A tryptophan on a β-strand is the most distinctive residue of this site, where it keeps company with several acidic side chains and a helix bearing an arginine. The target is a PemK/MazF family toxin from a type II toxin-antitoxin system of an unclassified Sphingomonas, and the binder is a nanobody.

Target: MPLPYHPKPGTIVFCDYSTGFRPPEMIKRRLAVTISPKLKRRNDLVTVVPLSTTAPVPTESWHVEMPEDIPEPWGPGPRWAKCDMVATVGYARLNLPHSKHPVTGARRYHQIEIDPAQVDRLRRAVAAAIGLVIEA

Starting nanobody: QVQLQESGGGLVQPGGSLRLSCAASGSLLEIVGMGWYRQTPGNQRELVATIYESGRTNYADSLKGRFTISRENAENTVYLQMNSLKPEDTAIYYCKYSQWTNSNRLQSYWGQGTQVTVSS

In silico complex, binder last:
């Protein structure tokens, strides 16, 4: 189900990169993290960075390893945010992670938010990817 | 390197309480979070609780309402208050400390583990 609202920065979402994106851009449906606030006079757009299970080699300033204990309804494993692949997308590409209740069959949505300090680190990694130097 | 000092484990009767503590020291960098995992023989370590730098907490679903994690920021010490203990809580409890490196990578450190035994 497409998101009906602007997600809080740091929200883990599924993002559908399959339509309109082409290799070597991010393709397929993937986990991503929202990093932008709702901007004045802009509707239905949010900026995201994708998560990958493949460790970058070498690791660059625009790569951020995600903490391993971020809740995962889809199985364990480390994630890396590839902040050089930042994109602004419409809410229609986004859905909250979800599963079905094993007894009732009702759809369950998972609200997963990363720590605010991690959001800042992702934003700084995006800045590095676009050539902006930010000092702490 | 980082050293973790764990304490507070032991033997307790069902329905009892214990408070675990873990203090991090040494070459500390920018903290991500601290937490507790537990392990029974023949099983993988499972998350119990994590507390992040912001104070945000995350708990395993199976432990709702019985366990509370908290942190003393000035001393990089985390506590796990365990109430209404059951025999199935018997396990080795491990402290975990995670920090950021200068390259946006995680370093994680584990304590030696402290035994918690719940039996009559």
């Amino acid at each position: 189900m497409p998101l009906p609202y602007h997600p809080k920065p740091g929200t883990i979402v599924f993002c559908d990169y399959s339509t309109g994106f082409r290799p070597p851009e991010m393709i397929k449906r993937r986990l991503a993290v929202t990093i932008s606030p709702k901007l004045k006079r802009r509707n239905d757009l949010v900026t995201v960075v994708p998560l990958s299970t493949t460790a970058p080699v070498p690791t660059e300033s625009w790569h951020v390893e995600m903490p391993e204990d971020i809740p995962e309804p889809w199985g364990p494993g480390p994630r890396w945010a590839k902040c050089d692949m930042v994109a602004t997308v419409g809410y229609a590409r986004l859905n909250l992670p979800h599963s079905k209740h094993p007894v009732t069959g009702a759809r369950r949505y998972h609200q997963i938010e990363i720590d605010p300090a991690q959001v800042d680190r992702l934003r700084r990694a995006v800045a590095a990817a676009i050539g902006l130097v930010i000092e702490a | 390197q980082v050293q973790l000092q764990e304490s507070g484990g032991g033997l307790v009767q069902p329905g009892g309480s214990l408070r675990l503590s873990c203090a991090a020291s040494g070459s500390l960098l920018e903290i991500v979070g601290m937490g507790w995992y537990r392990q029974t023989p023949g099983n993988q370590r499972e998350l119990v609780a994590t507390i992040y730098e912001s104070g945000r907490t995350n708990y395993a679903d199976s432990l709702k309402g019985r366990f509370t994690i908290s942190r003393e920021n000035a001393e990089n010490t985390v506590y796990l208050q365990m109430n209404s203990l059951k025999p199935e809580d018997t396990a080795i409890y491990y402290c975990k400390y995670s920090q950021w490196t200068n390259s946006n990578r995680l370093q994680s450190y584990w304590g030696q583990g402290t035994q918690v035994t719940v039996s009559s």

Every structure here, and every verdict on whether binding rises, falls or holds, is computed rather than measured. Numbering runs sequentially along each chain and follows no antibody scheme. Each mutant is compared with its parent, the best design so far.

## S54T

S54T, placed in the starting nanobody's CDR2, favorably shifts predicted binding. With serine there is no reliable pose, whereas T54 rests against the target's D115 and hydrogen-bonds to it through both backbone and side chain. Threonine keeps the hydroxyl and adds a methyl group, which plausibly improves packing and steadies the loop. This mutant becomes the parent.

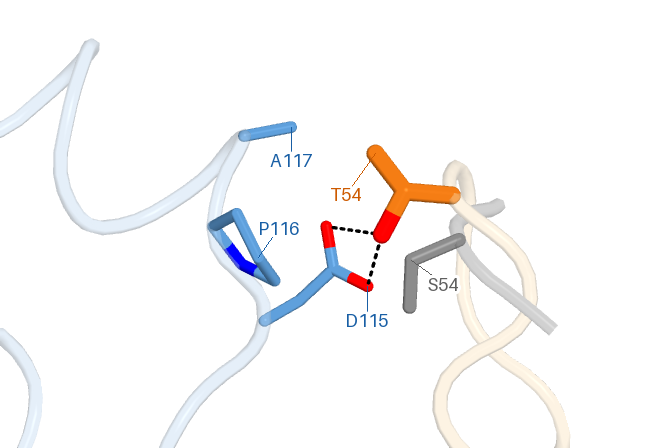
S54T beside the target's D115, P116 and A117, with the old side chain gray, the new one orange and target residues blue. Only one of the repeated predictions is pictured each time, with dashes for its possible hydrogen bonds; the text follows the consensus of the predictions, so the two can differ.

## R105G

The predicted consequence of R105G is greatly weakened binding. In the parent, this CDR3 arginine hydrogen-bonds to the target's T59 and lies against T59 and W80. Glycine gives up that side chain and may loosen the loop too. No convincing pose remains, and R105 stays.

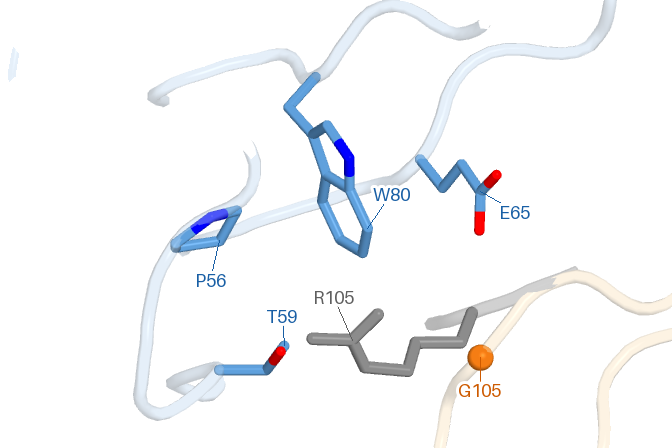
R105G laid onto the parent's pose, near the target's T59 and W80.

## R56Y

The R56Y mutant is one to drop, as it is expected to bind far worse. The parent's R56, in CDR2, leans on the target's E113 and hydrogen-bonds to its backbone. A rigid, neutral ring probably suits this acidic stretch less than a flexible cation, and the docking becomes uncertain.

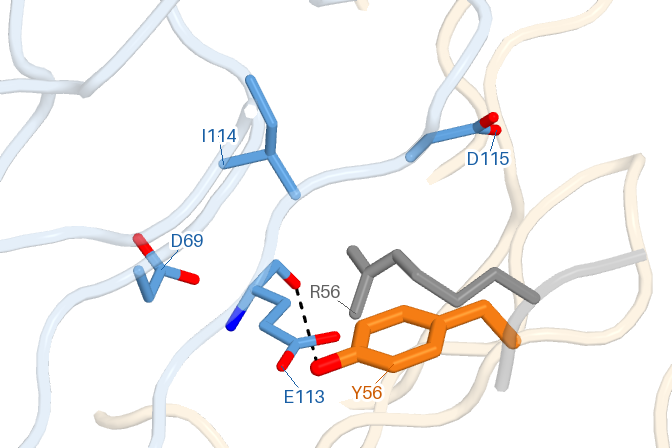
R56Y near the target's E113, I114 and D115.

## E30D and Y52F

With E30D and Y52F, modelled binding weakens, though a pose survives. In CDR1, E30 forms a salt bridge with the target's R121, which the shorter aspartate only grazes. In CDR2, F52 still packs against the target's D115 but lacks the hydroxyl that bonded to D69.

Elsewhere, the nanobody's Y37 gains packing on D69 and its K96 a salt bridge to it, while R56 loses its packing on E113. Either substitution could be responsible for the decline, and neither is kept.

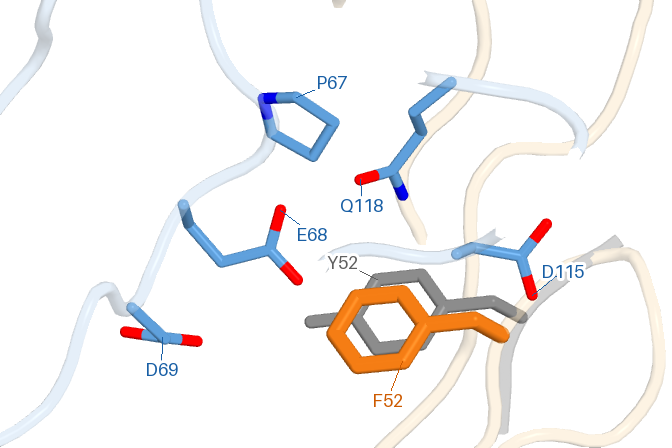
Y52F near the target's D69 and D115.

## Y52F and N104Y

Y52F and N104Y, placed together in the parent, shift predicted binding sharply for the worse. N104 is a hub in CDR3: it hydrogen-bonds to the target's R121 and H63 backbone, pairs main chain to main chain with E65, and packs against V64 and R121. Y52 again gives up its bond to D69, and this time no dependable pose emerges. Since the previous mutant docks with F52, the bulky Y104 is the likelier culprit, though it is not isolated here. The parent stands.

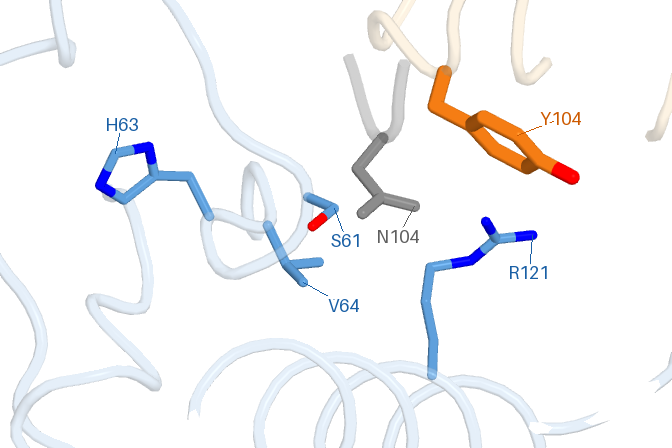
N104Y laid onto the parent's pose, near the target's H63, V64 and R121.

## R56K and N58P

The computed consequence of R56K with N58P is much weaker binding. Lysine keeps the charge facing the target's E113 but lacks arginine's broad hydrogen-bonding head. N58 only brushes the target's D69, yet proline could distort the backbone beside CDR2. Either might cost the pose, and both are discarded.

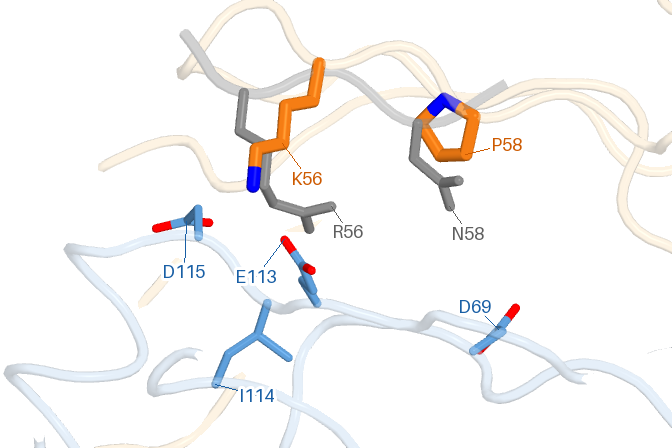
R56K and N58P near the target's D69 and E113.

## E53Y and T54D

The mutant carrying E53Y and T54D is set aside, with far worse predicted binding. E53 has only glancing contact with the target's D115 and A117, while T54 is bonded to D115. Aspartate would put like charges side by side there, which may explain the lack of a credible pose, but the tyrosine cannot be cleared.

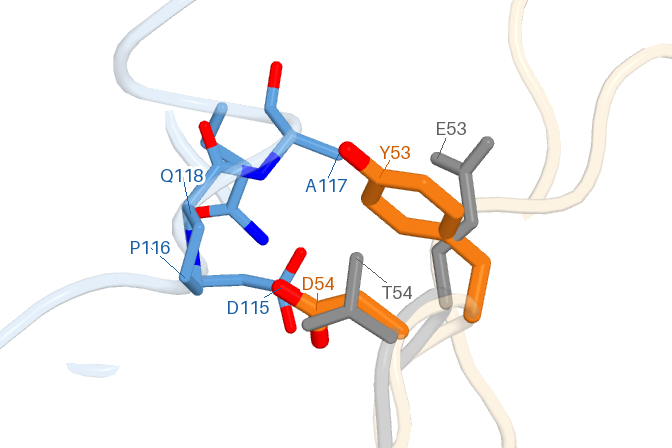
E53Y and T54D laid onto the parent's pose, near the target's D115 and A117.

## E53T

With E53T alone, modelled binding falls steeply and no pose is well supported. The glutamate's faint contacts with the target's D115 and A117 do not explain this. It does show that position 53 is sensitive by itself, so T54D need not account for the previous result. E53 stays.

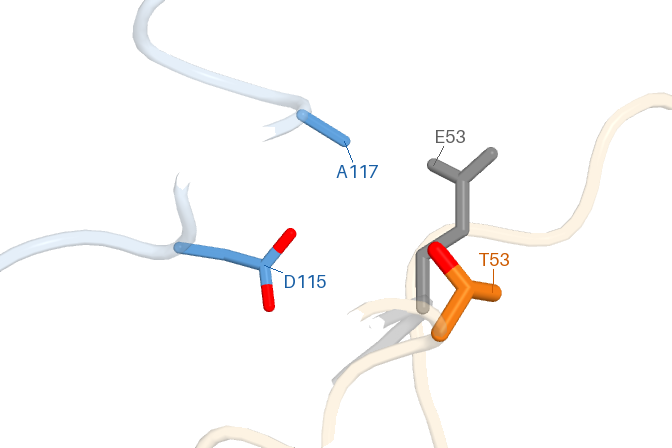
E53T laid onto the parent's pose, beside the target's D115 and A117.

## Y52N

Y52N, introduced into the parent, has a strongly unfavorable effect on predicted binding. Tyrosine spans two of the target's aspartates, bonding to D69 and packing on D115. Asparagine is polar but probably too short for either job. The pose is lost, as it is not in the E30D and Y52F mutant, which suggests that the ring matters. Y52 is retained.

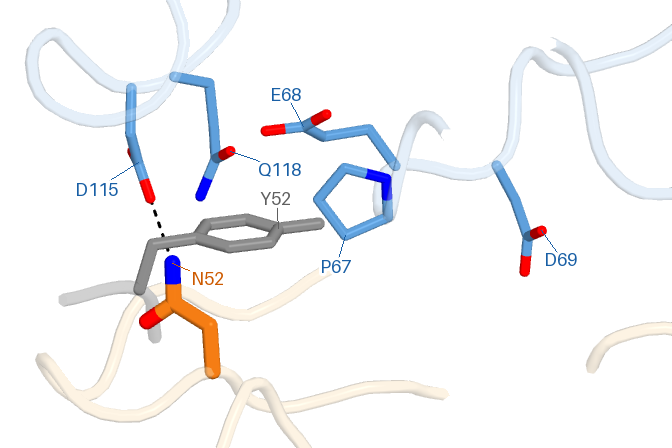
Y52N near the target's D69 and D115.

## R56H and N104T

The expected consequence of R56H with N104T is a large loss of binding. Histidine is shorter than the arginine that reaches the target's E113, and mostly uncharged. Threonine lacks the amide that probably links the target's H63 backbone and R121. With both loops altered and no trustworthy pose, the blame cannot be divided, and neither substitution goes forward.

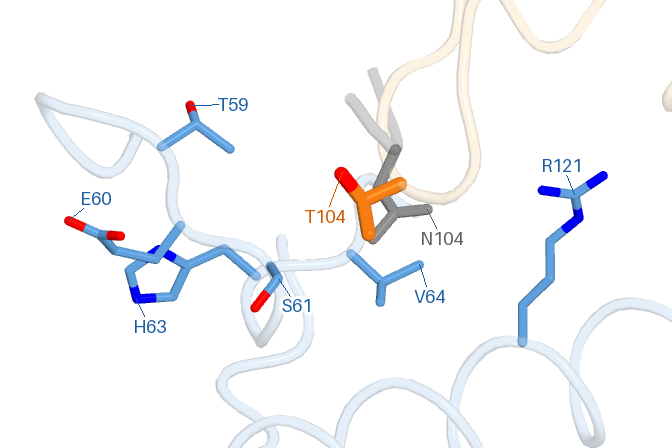
N104T near the target's H63, V64 and R121.

## T54K and N104H

The T54K and N104H mutant is also dropped, being predicted to bind far worse, with no settled pose. Lysine might seem a good partner for the target's D115, but it sacrifices the compact, hydroxyl-bearing threonine. Histidine can form hydrogen bonds, though its ring may fit poorly by the target's H63 and R121. Neither effect is isolated.

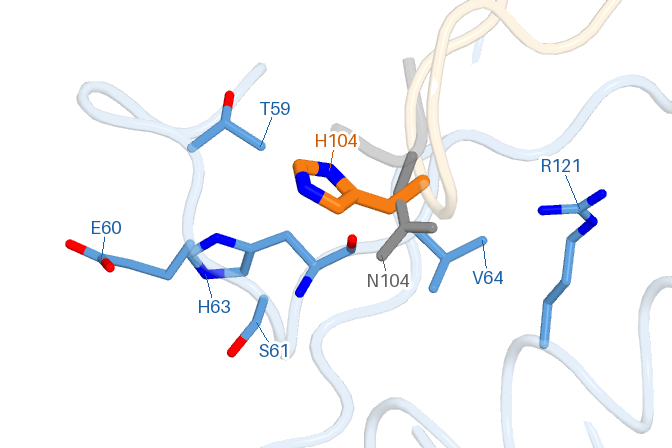
N104H near the target's H63, V64 and R121.

## R56V and R105S

With R56V and R105S, computed binding weakens severely and the docking is unresolved. Two long cations give way to short neutral residues, which presumably cannot reach the target's E113 from CDR2 or its T59 and W80 from CDR3. Both arginines stay.

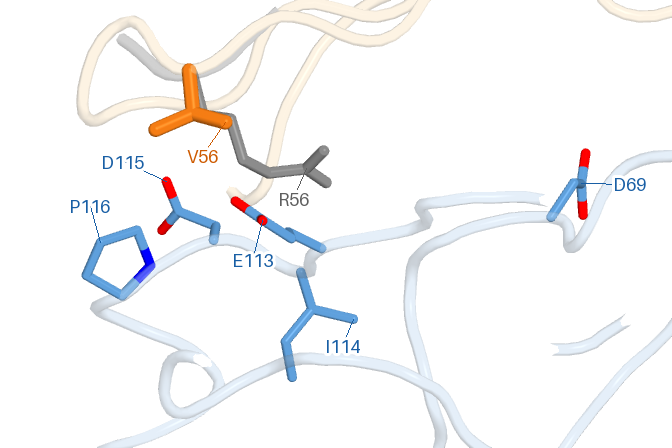
R56V near the target's E113, I114 and D115.

## V32Y and R105Q

V32Y and R105Q together move predicted binding strongly in the wrong direction. V32, in CDR1, sits against the target's P67, where tyrosine may be too large. Glutamine could still offer the target's T59 a hydrogen bond, but has no positive charge to lay against W80. Either could explain why no firm pose is found, and the parent is unchanged.

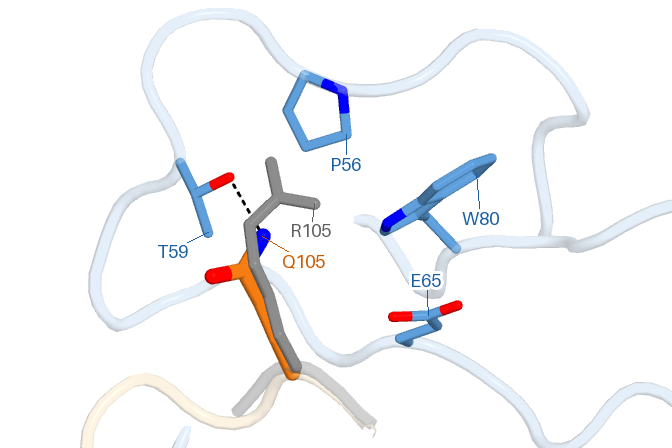
R105Q near the target's T59 and W80.

## N104R

The modelled consequence of N104R is greatly weakened binding, with no reliable pose. This isolates position 104. Arginine would bring bulk and positive charge up against the target's R121, where asparagine makes a hydrogen bond. Taken with the tyrosine, threonine and histidine mutants, it suggests a need for a small neutral amide, and N104 remains.

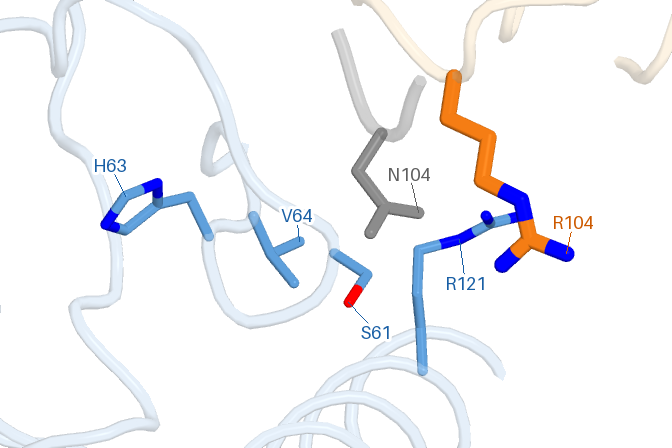
N104R laid onto the parent's pose, near the target's H63, V64 and R121.

## E53V

The E53V mutant is rejected, with binding expected to be far worse and the docking uncertain. Again, the light contacts with the target's D115 and A117 offer no explanation. All three replacements tried here remove a negative charge, so electrostatics or loop shape may be involved.

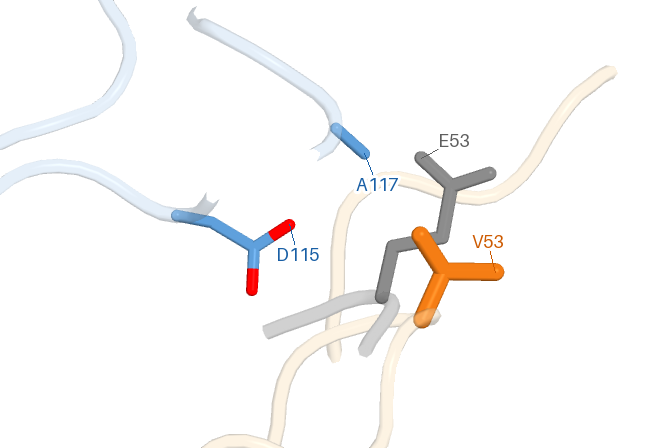
E53V beside the target's D115 and A117.

## N58R and L106N

With N58R and L106N, predicted binding improves greatly. Where N58 skims only the target's D69, R58 lightly touches D69, I70, I112 and E113. It forms no salt bridge, but its charge may suit these acidic surroundings.

In CDR3, N106 keeps the leucine's main-chain hydrogen bond and packing with the target's E65. It gives up contact with P67 and adds a hydrogen bond to the E65 backbone, which could fasten the loop more securely. Neither substitution is tested alone, so the credit belongs to the pair, and both are kept.

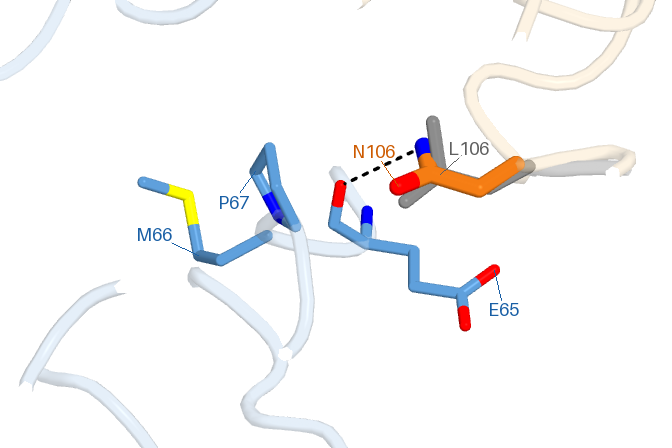
L106N beside the target's E65, M66 and P67.

## What the target asks of a binder

The best design carries S54T, N58R and L106N. It has a confidently modelled interface and is predicted to bind far better than the starting nanobody.

Final nanobody: QVQLQESGGGLVQPGGSLRLSCAASGSLLEIVGMGWYRQTPGNQRELVATIYETGRTRYADSLKGRFTISRENAENTVYLQMNSLKPEDTAIYYCKYSQWTNSNRNQSYWGQGTQVTVSS

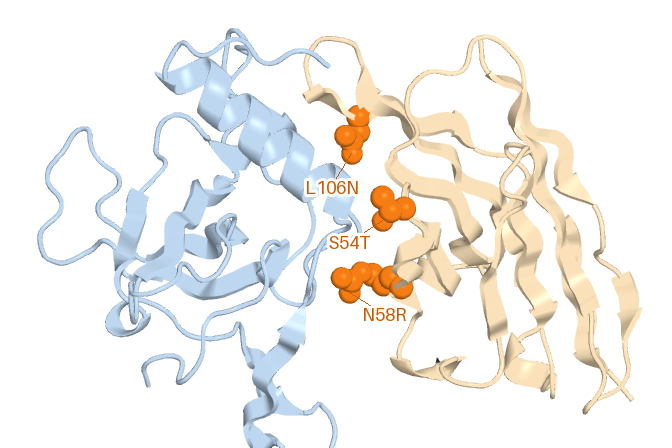
The final complex, with the target pale blue, the nanobody pale orange and side chains that differ from the start as orange spheres.

The predictions favor a polar CDR2 facing the target's acidic loops. They call for threonine at 54 against D115, tyrosine at 52 between D115 and D69, and glutamate at 53, which now packs on A117. The nanobody's T50 also bonds to D69. Its R56 now forms a salt bridge with E113 despite the target's K8 nearby, and arginine at 58 is favored in company with N106.

In CDR3, they favor asparagines at 104 and 106, hydrogen-bonding along the target's backbone at S61, H63 and E65, and arginine at 105 against T59 and W80. The nanobody's W100, never varied, covers the target's V64 and R121. In CDR1, E30 pairs with R121 and V32 rests on P67.

On these predictions, avoid replacing the arginines at 56 and 105, removing the ring at 52, or putting bulk or positive charge at 104. Leave E53 alone too, however modest its contacts look. Charged residues at 54, proline at 58, tyrosine at 32 and aspartate at 30 are suspect, though each fares poorly only alongside a second substitution.